# Binder replacements at the surface of a GIY-YIG protein

The binder covers a mostly helical surface of a GIY-YIG domain-containing protein from the Patescibacteria group, where leucine, valine and alanine side chains lie among charged ones. All structures and binding outcomes here come from computation, and none has been measured in an experiment.

Target: MAYFVYMLLCEDGSYYTGITNDLVKRFRAHTQGLGASYTRSHRPVKIVYQESLPDKSSALKREHVVKQLTHAEKQLLCKAYVPQS

Starting minibinder, 68 residues: QAFFKSPEDREIARRAATVLLVQLGRPASEPKIRKLFSEFSPEDFRKFANGDTAAARRMARIARRALQ

Predicted structure:
């Protein structure tokens, strides 16, 4: 089952990183305050990074790597990543 | 060292190298970052950091080969 690693830009300029098998459903949950404690306190604006992985285990490993990035590194990751036009 | 003329240039290069490694599916370890420092100039890293897609594609190709 394919999973996504994703990153949300929050209204305060911070980032949230997570995984899901359904990006649309997960993002909607975040905007409704049902996603995570972080995004309840930091209103999410949009998905700024996404990457498809073949399974949950790969996605978890990838999520860990992305979460360890500094704010400036996350900004650059999003800037250098242009999958959607 | 003489490769990076200022602390700001070194920070830009380190950030760019880290992100490049992440894009290649690699953890950003110090030996890998140092390897990328030997492969690219400060200007290459600055172009990457500024969103130059041609530079980013070239650097990814070279880095993938250098890090196998």
């Amino acid at each position: 089952m394919a999973y996504f690693v994703y990153m949300l830009l929050c209204e305060d300029g911070s980032y949230y990183t997570g995984i899901t098998n359904d990006l649309v459903k997960r993002f909607r949950a975040h905007t409704q305050g049902l996603g995570a404690s972080y995004t309840r306190s930091h209103r999410p604006v949009k998905i700024v990074y996404q990457e498809s992985l073949p399974d949950k285990s790969s996605a978890l490993k990838r999520e860990h790597v992305v979460k360890q990035l500094t704010h400036a590194e996350k900004q650059l990751l999003c800037k250098a990543y242009v999958p959607q036009s | 060292q003489a490769f990076f003329k200022s602390p700001e240039d070194r920070e830009i290069a380190r950030r760019a190298a880290t992100v490049l490694l992440v894009q290649l599916g690699r953890p950003a370890s110090e030996p890998k970052i140092r390897k990328l420092f030997s492969e690219f100039s400060p200007e290459d890293f600055r172009k990457f950091a500024n969103g130059d897609t041609a530079a980013a594609r070239r650097m990814a190709r070279i880095a993938r080969r250098a890090l196998q």

Binder helix 1 rests Arg15 on the target's Ala72 and Glu73, Thr18 on Glu73, Val19 on Glu73, Leu76 and Leu77, and Val22 on Val65. From helix 3, Phe48 meets target Leu76, and Ala49 makes a backbone hydrogen bond to target Lys79. Every replacement is in the binder, and each variant is built from and compared with the current lead, initially this design.

## R15P and V22A

Do R15P and V22A do anything to binding?

Prediction: Yes, they weaken it greatly. Arg15 and Val22 both contact the target from helix 1, and the variant cannot be placed reliably. Proline may disrupt the helix, while alanine offers target Val65 less surface, but their effects cannot be separated.

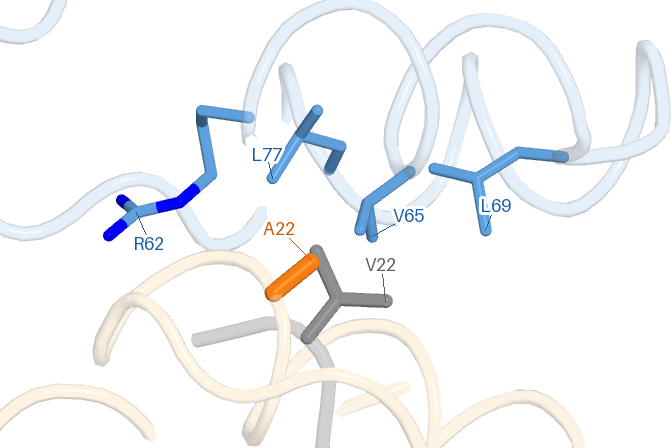
V22A near target Arg62, Val65, Leu69 and Leu77, with the old side chain gray, the new one orange and target residues blue. Only one of the repeated predictions is pictured each time, with dashes for its possible hydrogen bonds; some don't hold up in repeat predictions, and the text doesn't count them.

## Q23E and N50S

Can the Q23E, N50S variant out-bind the current lead?

Prediction: No, it falls far short. Gln23 in helix 1 only grazes target Arg62, Leu77 and Ala80, as Asn50 in helix 3 does Lys79. No dependable binding mode remains, perhaps because a charge at position 23 suits its nonpolar neighbors poorly.

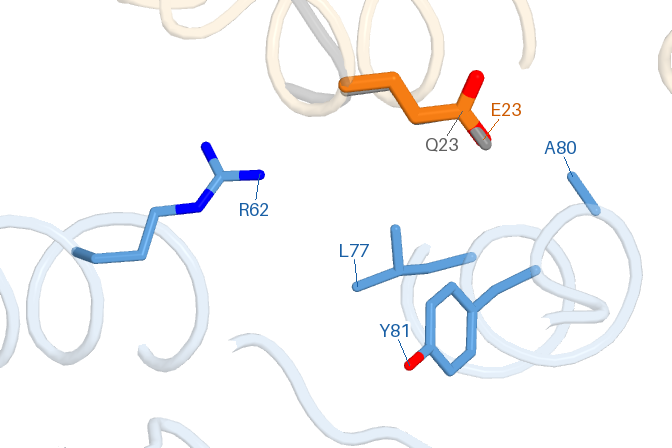
Q23E overlaid on the earlier pose, near target Leu77, Ala80 and Tyr81.

## T18E and F48W

How do T18E and F48W look for binding?

Prediction: Poor; binding deteriorates sharply. Thr18 lies against target Glu73 and Phe48 against Leu76, whereas the variant's placement is uncertain. Repulsion between glutamates, crowding by the larger ring, or both could be responsible.

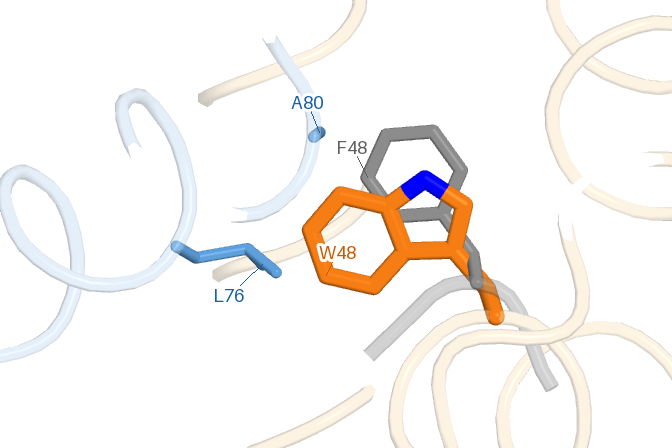
F48W overlaid on the earlier pose, beside target Leu76 and Ala80.

## V22Q and G51Y

Are V22Q and G51Y deleterious to binding?

Prediction: Yes, severely. Val22 gives target Val65 a nonpolar partner, while loop residue Gly51 has no lasting contact. No convincing complex forms afterward. Glutamine may be too polar here, or the loop may need glycine's flexibility.

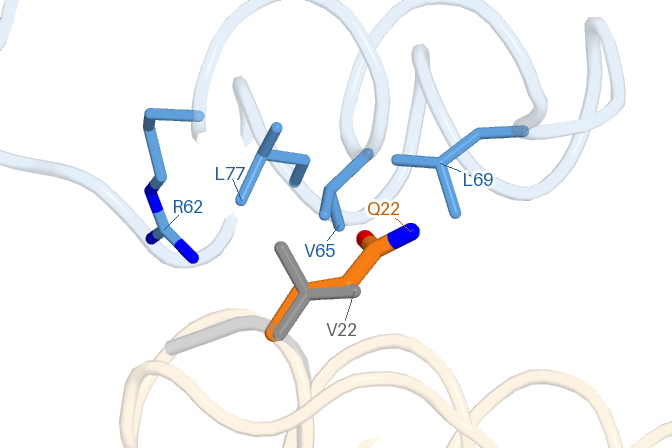
V22Q overlaid on the earlier pose, among target Arg62, Val65, Leu69 and Leu77.

## F3N and R26L

Is the F3N, R26L variant better, worse or the same for binding?

Prediction: Better, and it becomes the current lead. Loop position 3 has no stable contact either way, but loop position 26 gains a backbone hydrogen bond to target Arg62. Removing a positive charge plausibly lets the loop approach that arginine, although R26L is not tested alone.

The binder also shifts. Its Arg15 gains a salt bridge with target Glu73 and a hydrogen bond to the Gln68 backbone, and Val19 reaches target Leu69. In exchange, Arg15 leaves Ala72, Thr18 leaves Glu73, and Val22 loses its backbone bond to Arg62.

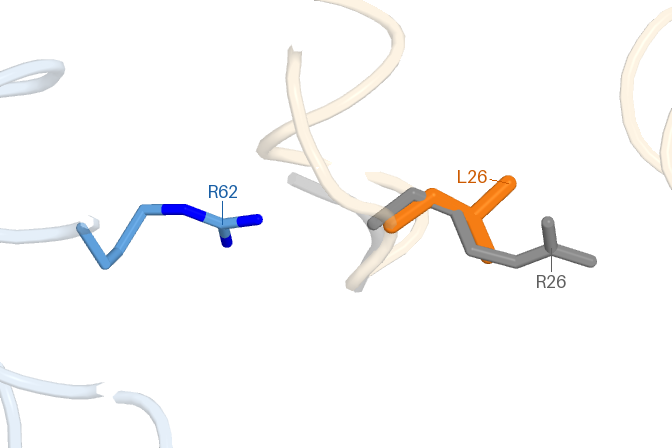
R26L beside target Arg62, with the old binder overlaid on the new pose.

## V22A and A49L

What happens to binding if V22A and A49L are introduced?

Prediction: It decreases greatly. Val22 sits against target Arg62 and Leu77, whereas alanine only brushes Leu77 and Ala80. Leu49 reaches target Glu73, but the binder moves, losing Arg15's bond to Gln68 and packing on Glu73, and Val19's contact with Leu69. Lost bulk at 22 or added bulk at 49 could drive this.

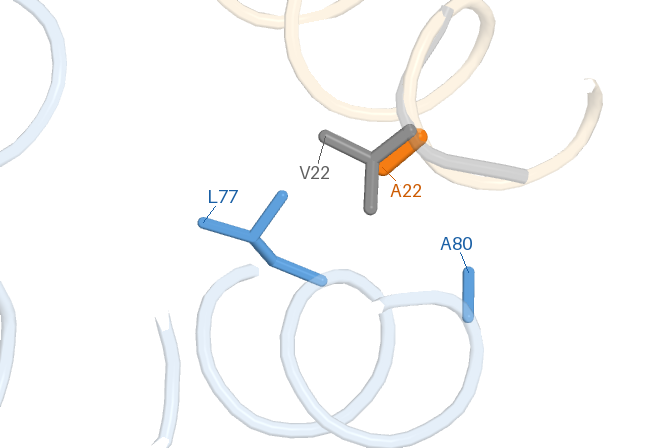
V22A near target Leu77 and Ala80, with the old binder overlaid on the new pose.

## G25E

Does G25E affect binding at all?

Prediction: Yes, it strengthens it, and the replacement is kept. Loop residue Gly25 hardly reaches target Glu51 and Arg62. Glutamate packs against Glu51, and binder Val22 gains contact with target Tyr49. The added packing apparently outweighs bringing like charges together.

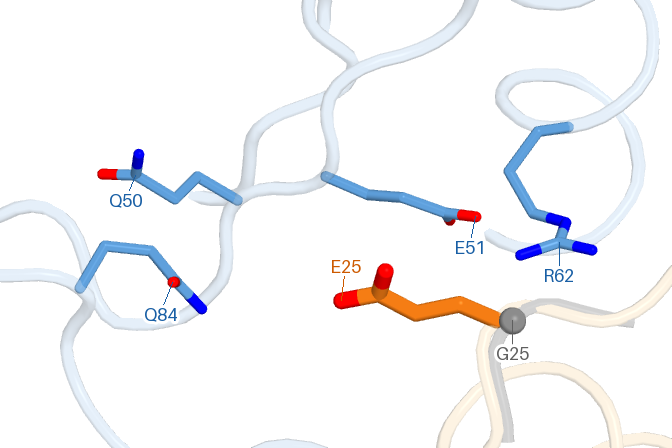
G25E near target Gln50, Glu51, Arg62 and Gln84.

## Q23L and A28P

Can the Q23L, A28P variant out-bind the current lead?

Prediction: Yes, and both replacements carry forward. Leu23 gives up glutamine's hydrogen bond to the target's Leu76 backbone, keeps Leu77 and Ala80, and adds Tyr81. In the loop, Ala28 merely skims target Arg62, whereas proline rests on Val65. Either nonpolar gain could help.

As the binder shifts, Arg15, Thr18 and Val19 regain target Ala72, Glu73 and Leu76, respectively. Arg15 loses its salt bridge and its bond to Gln68, and Val22 leaves Tyr49.

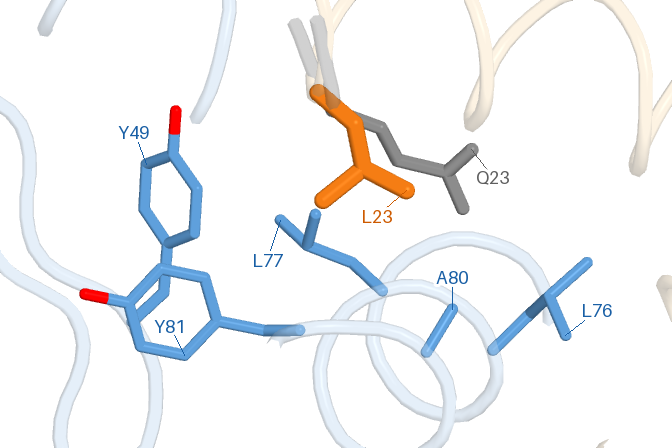
Q23L among target Leu76, Leu77, Ala80 and Tyr81.

## L23Y and N50W

How do L23Y and N50W look for binding?

Prediction: Very poor; binding drops steeply. Leu23 fits against target Leu77, Ala80 and Tyr81, and Asn50 lightly touches Lys79. With aromatic rings at both positions, the binder has no reliable placement, suggesting that at least one is too bulky.

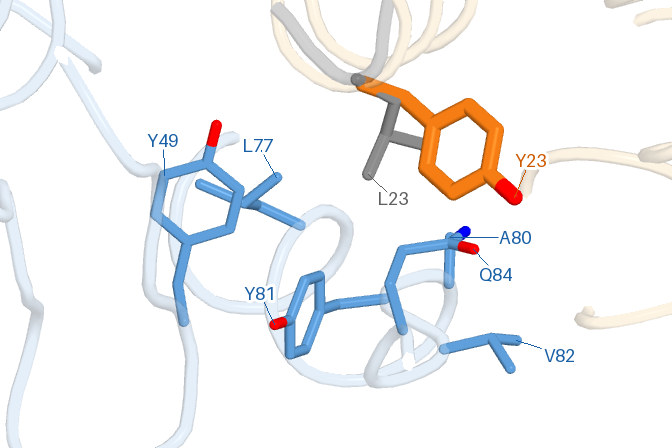
L23Y overlaid on the earlier pose, near target Tyr49, Leu77, Ala80 and Tyr81.

## E25D and L26M

Are E25D and L26M deleterious to binding?

Prediction: Yes, strongly. Asp25 trades packing on target Glu51 for a salt bridge with Arg62, but Met26 loses the backbone bond to Arg62 and Pro28 leaves target Val65. The salt bridge seems not to repay the loop's lost contacts.

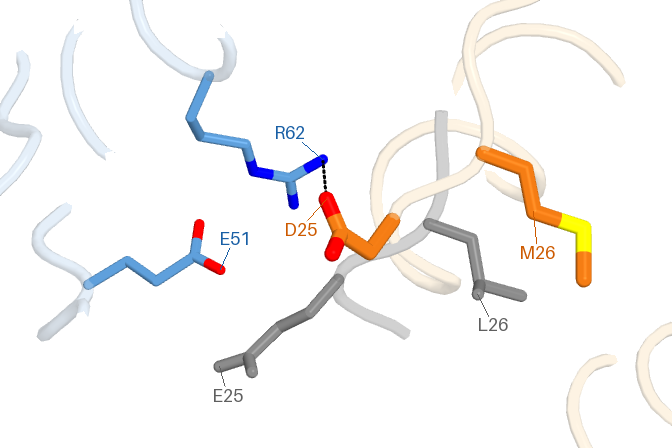
E25D and L26M beside target Glu51 and Arg62.

## E25G and A49D

Is the E25G, A49D variant better, worse or the same for binding?

Prediction: Better, making it the current lead. Gly25 sheds both the packing and the like-charge pairing with target Glu51. Asp49 keeps the backbone bond to target Lys79 and may complement its charge, though no salt bridge appears. Since G25E helps earlier, Asp49 is a plausible contributor, but neither replacement is isolated here.

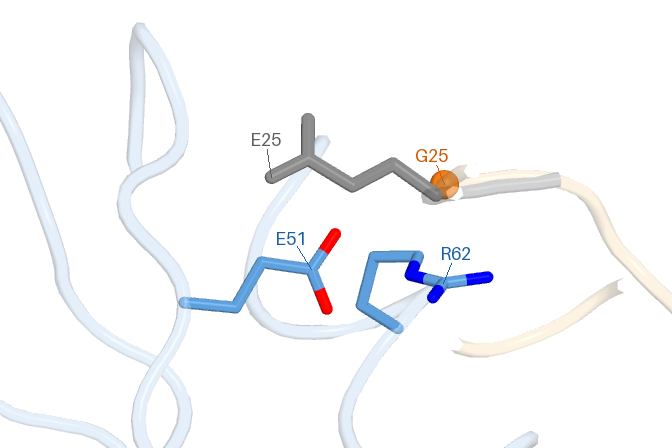
E25G near target Glu51 and Arg62.

## V22E

What happens to binding with V22E?

Prediction: It falls drastically. Val22 nestles against target Leu69 and Leu77 and makes a backbone bond to Arg62. Glutamate leaves no trustworthy pose, probably because burying a charge between leucines is costly.

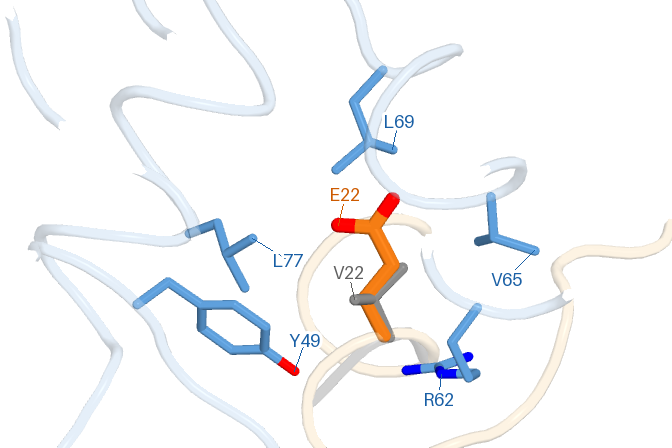
V22E overlaid on the earlier pose, among target Arg62, Val65, Leu69 and Leu77.

## D49A and N50D

Do D49A and N50D do anything to binding?

Prediction: Not really, so the current lead stays. Position 49 retains its backbone bond to target Lys79, and position 50 still just grazes that lysine. Either the negative charge serves similarly at both sites, or it matters little.

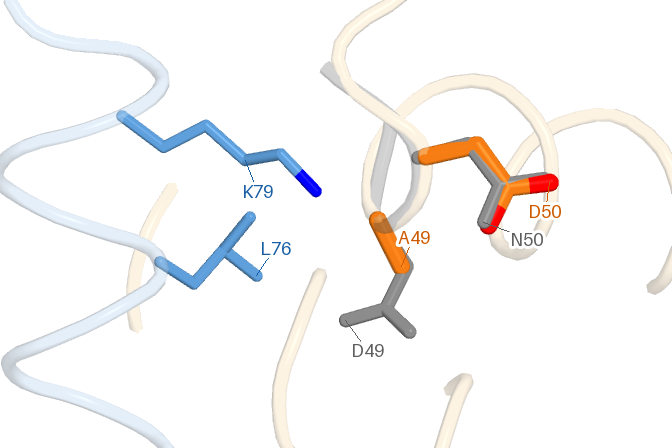
D49A and N50D near target Leu76 and Lys79.

## V19G and G51A

Can the V19G, G51A variant out-bind the current lead?

Prediction: No, it trails far behind. Val19 covers target Glu73, Leu76 and Leu77, while Gly51 scarcely meets Lys79. The variant has no well-defined binding mode. Glycine at 19 probably removes central packing and loosens the helix, though G51A may also contribute.

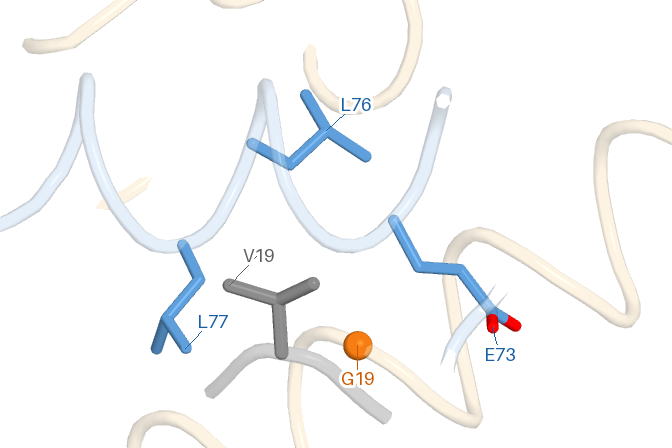
V19G facing target Glu73, Leu76 and Leu77.

## A16M

How does A16M look for binding?

Prediction: Poor; binding is much weaker. Ala16 in helix 1 makes only glancing contact with target Leu76, yet methionine leaves the binder without a credible placement. There may be no room for a long side chain.

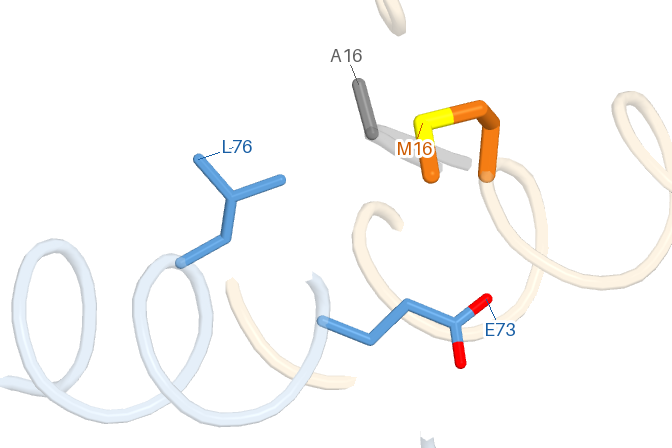
A16M near target Glu73 and Leu76.

## L26M and P27L

Are L26M and P27L deleterious to binding?

Prediction: Yes, they are. Met26 keeps the backbone bond to target Arg62, and Leu27, like proline, only brushes Arg62 and Val65. These contacts do not explain the decline, though losing proline's rigidity might.

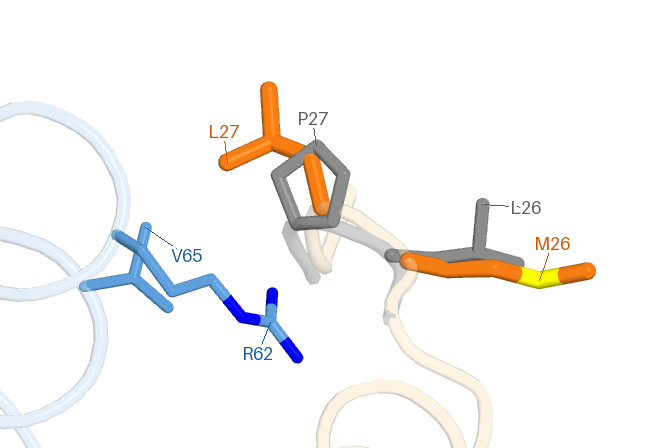
P27L and L26M beside target Arg62 and Val65.

## A66L

Is the A66L variant better, worse or the same for binding?

Prediction: About the same, and it is not kept. Neither side chain at this helix 4 position engages the target. Binder Phe48 loses contact with target Ala80, at no evident cost.

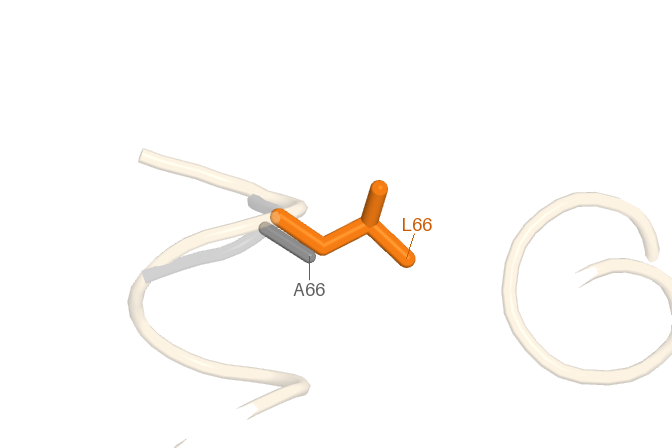
A66L, with no target residue close enough to draw.

## What this target wants

The best design carries F3N, Q23L, R26L, A28P and A49D, with position 25 back to glycine. It is predicted to bind far better than the start.

Final sequence: QANFKSPEDREIARRAATVLLVLLGLPPSEPKIRKLFSEFSPEDFRKFDNGDTAAARRMARIARRALQ

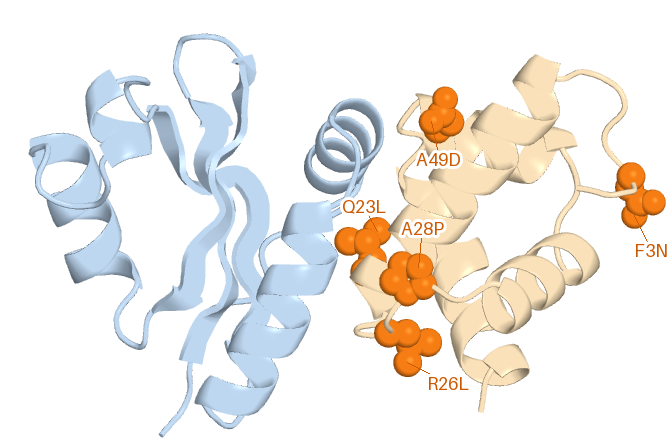
The final complex, with the target pale blue, the binder pale orange and side chains that differ from the start as orange spheres.

The predictions favor aliphatic side chains on binder helix 1, where Val19, Val22 and Leu23 cover the target's Leu69, Leu76, Leu77, Ala80 and Tyr81. Binder Arg15 and Thr18 border this patch at target Glu73, and Phe48 adds an aromatic ring over Leu76 and Ala80.

At the edges, they favor an uncharged Leu26 with a backbone bond to target Arg62, Pro28 against target Val65, and a backbone bond from position 49 to target Lys79, possibly aided by a nearby aspartate.

They argue most directly against glutamate at 22 and methionine at 16. Paired replacements also caution against small or polar residues at 22, glycine at 19, proline at 15, acids at 18 or 23, larger rings at 23, 48 or 50, methionine at 26, and replacing Pro27 or Gly51.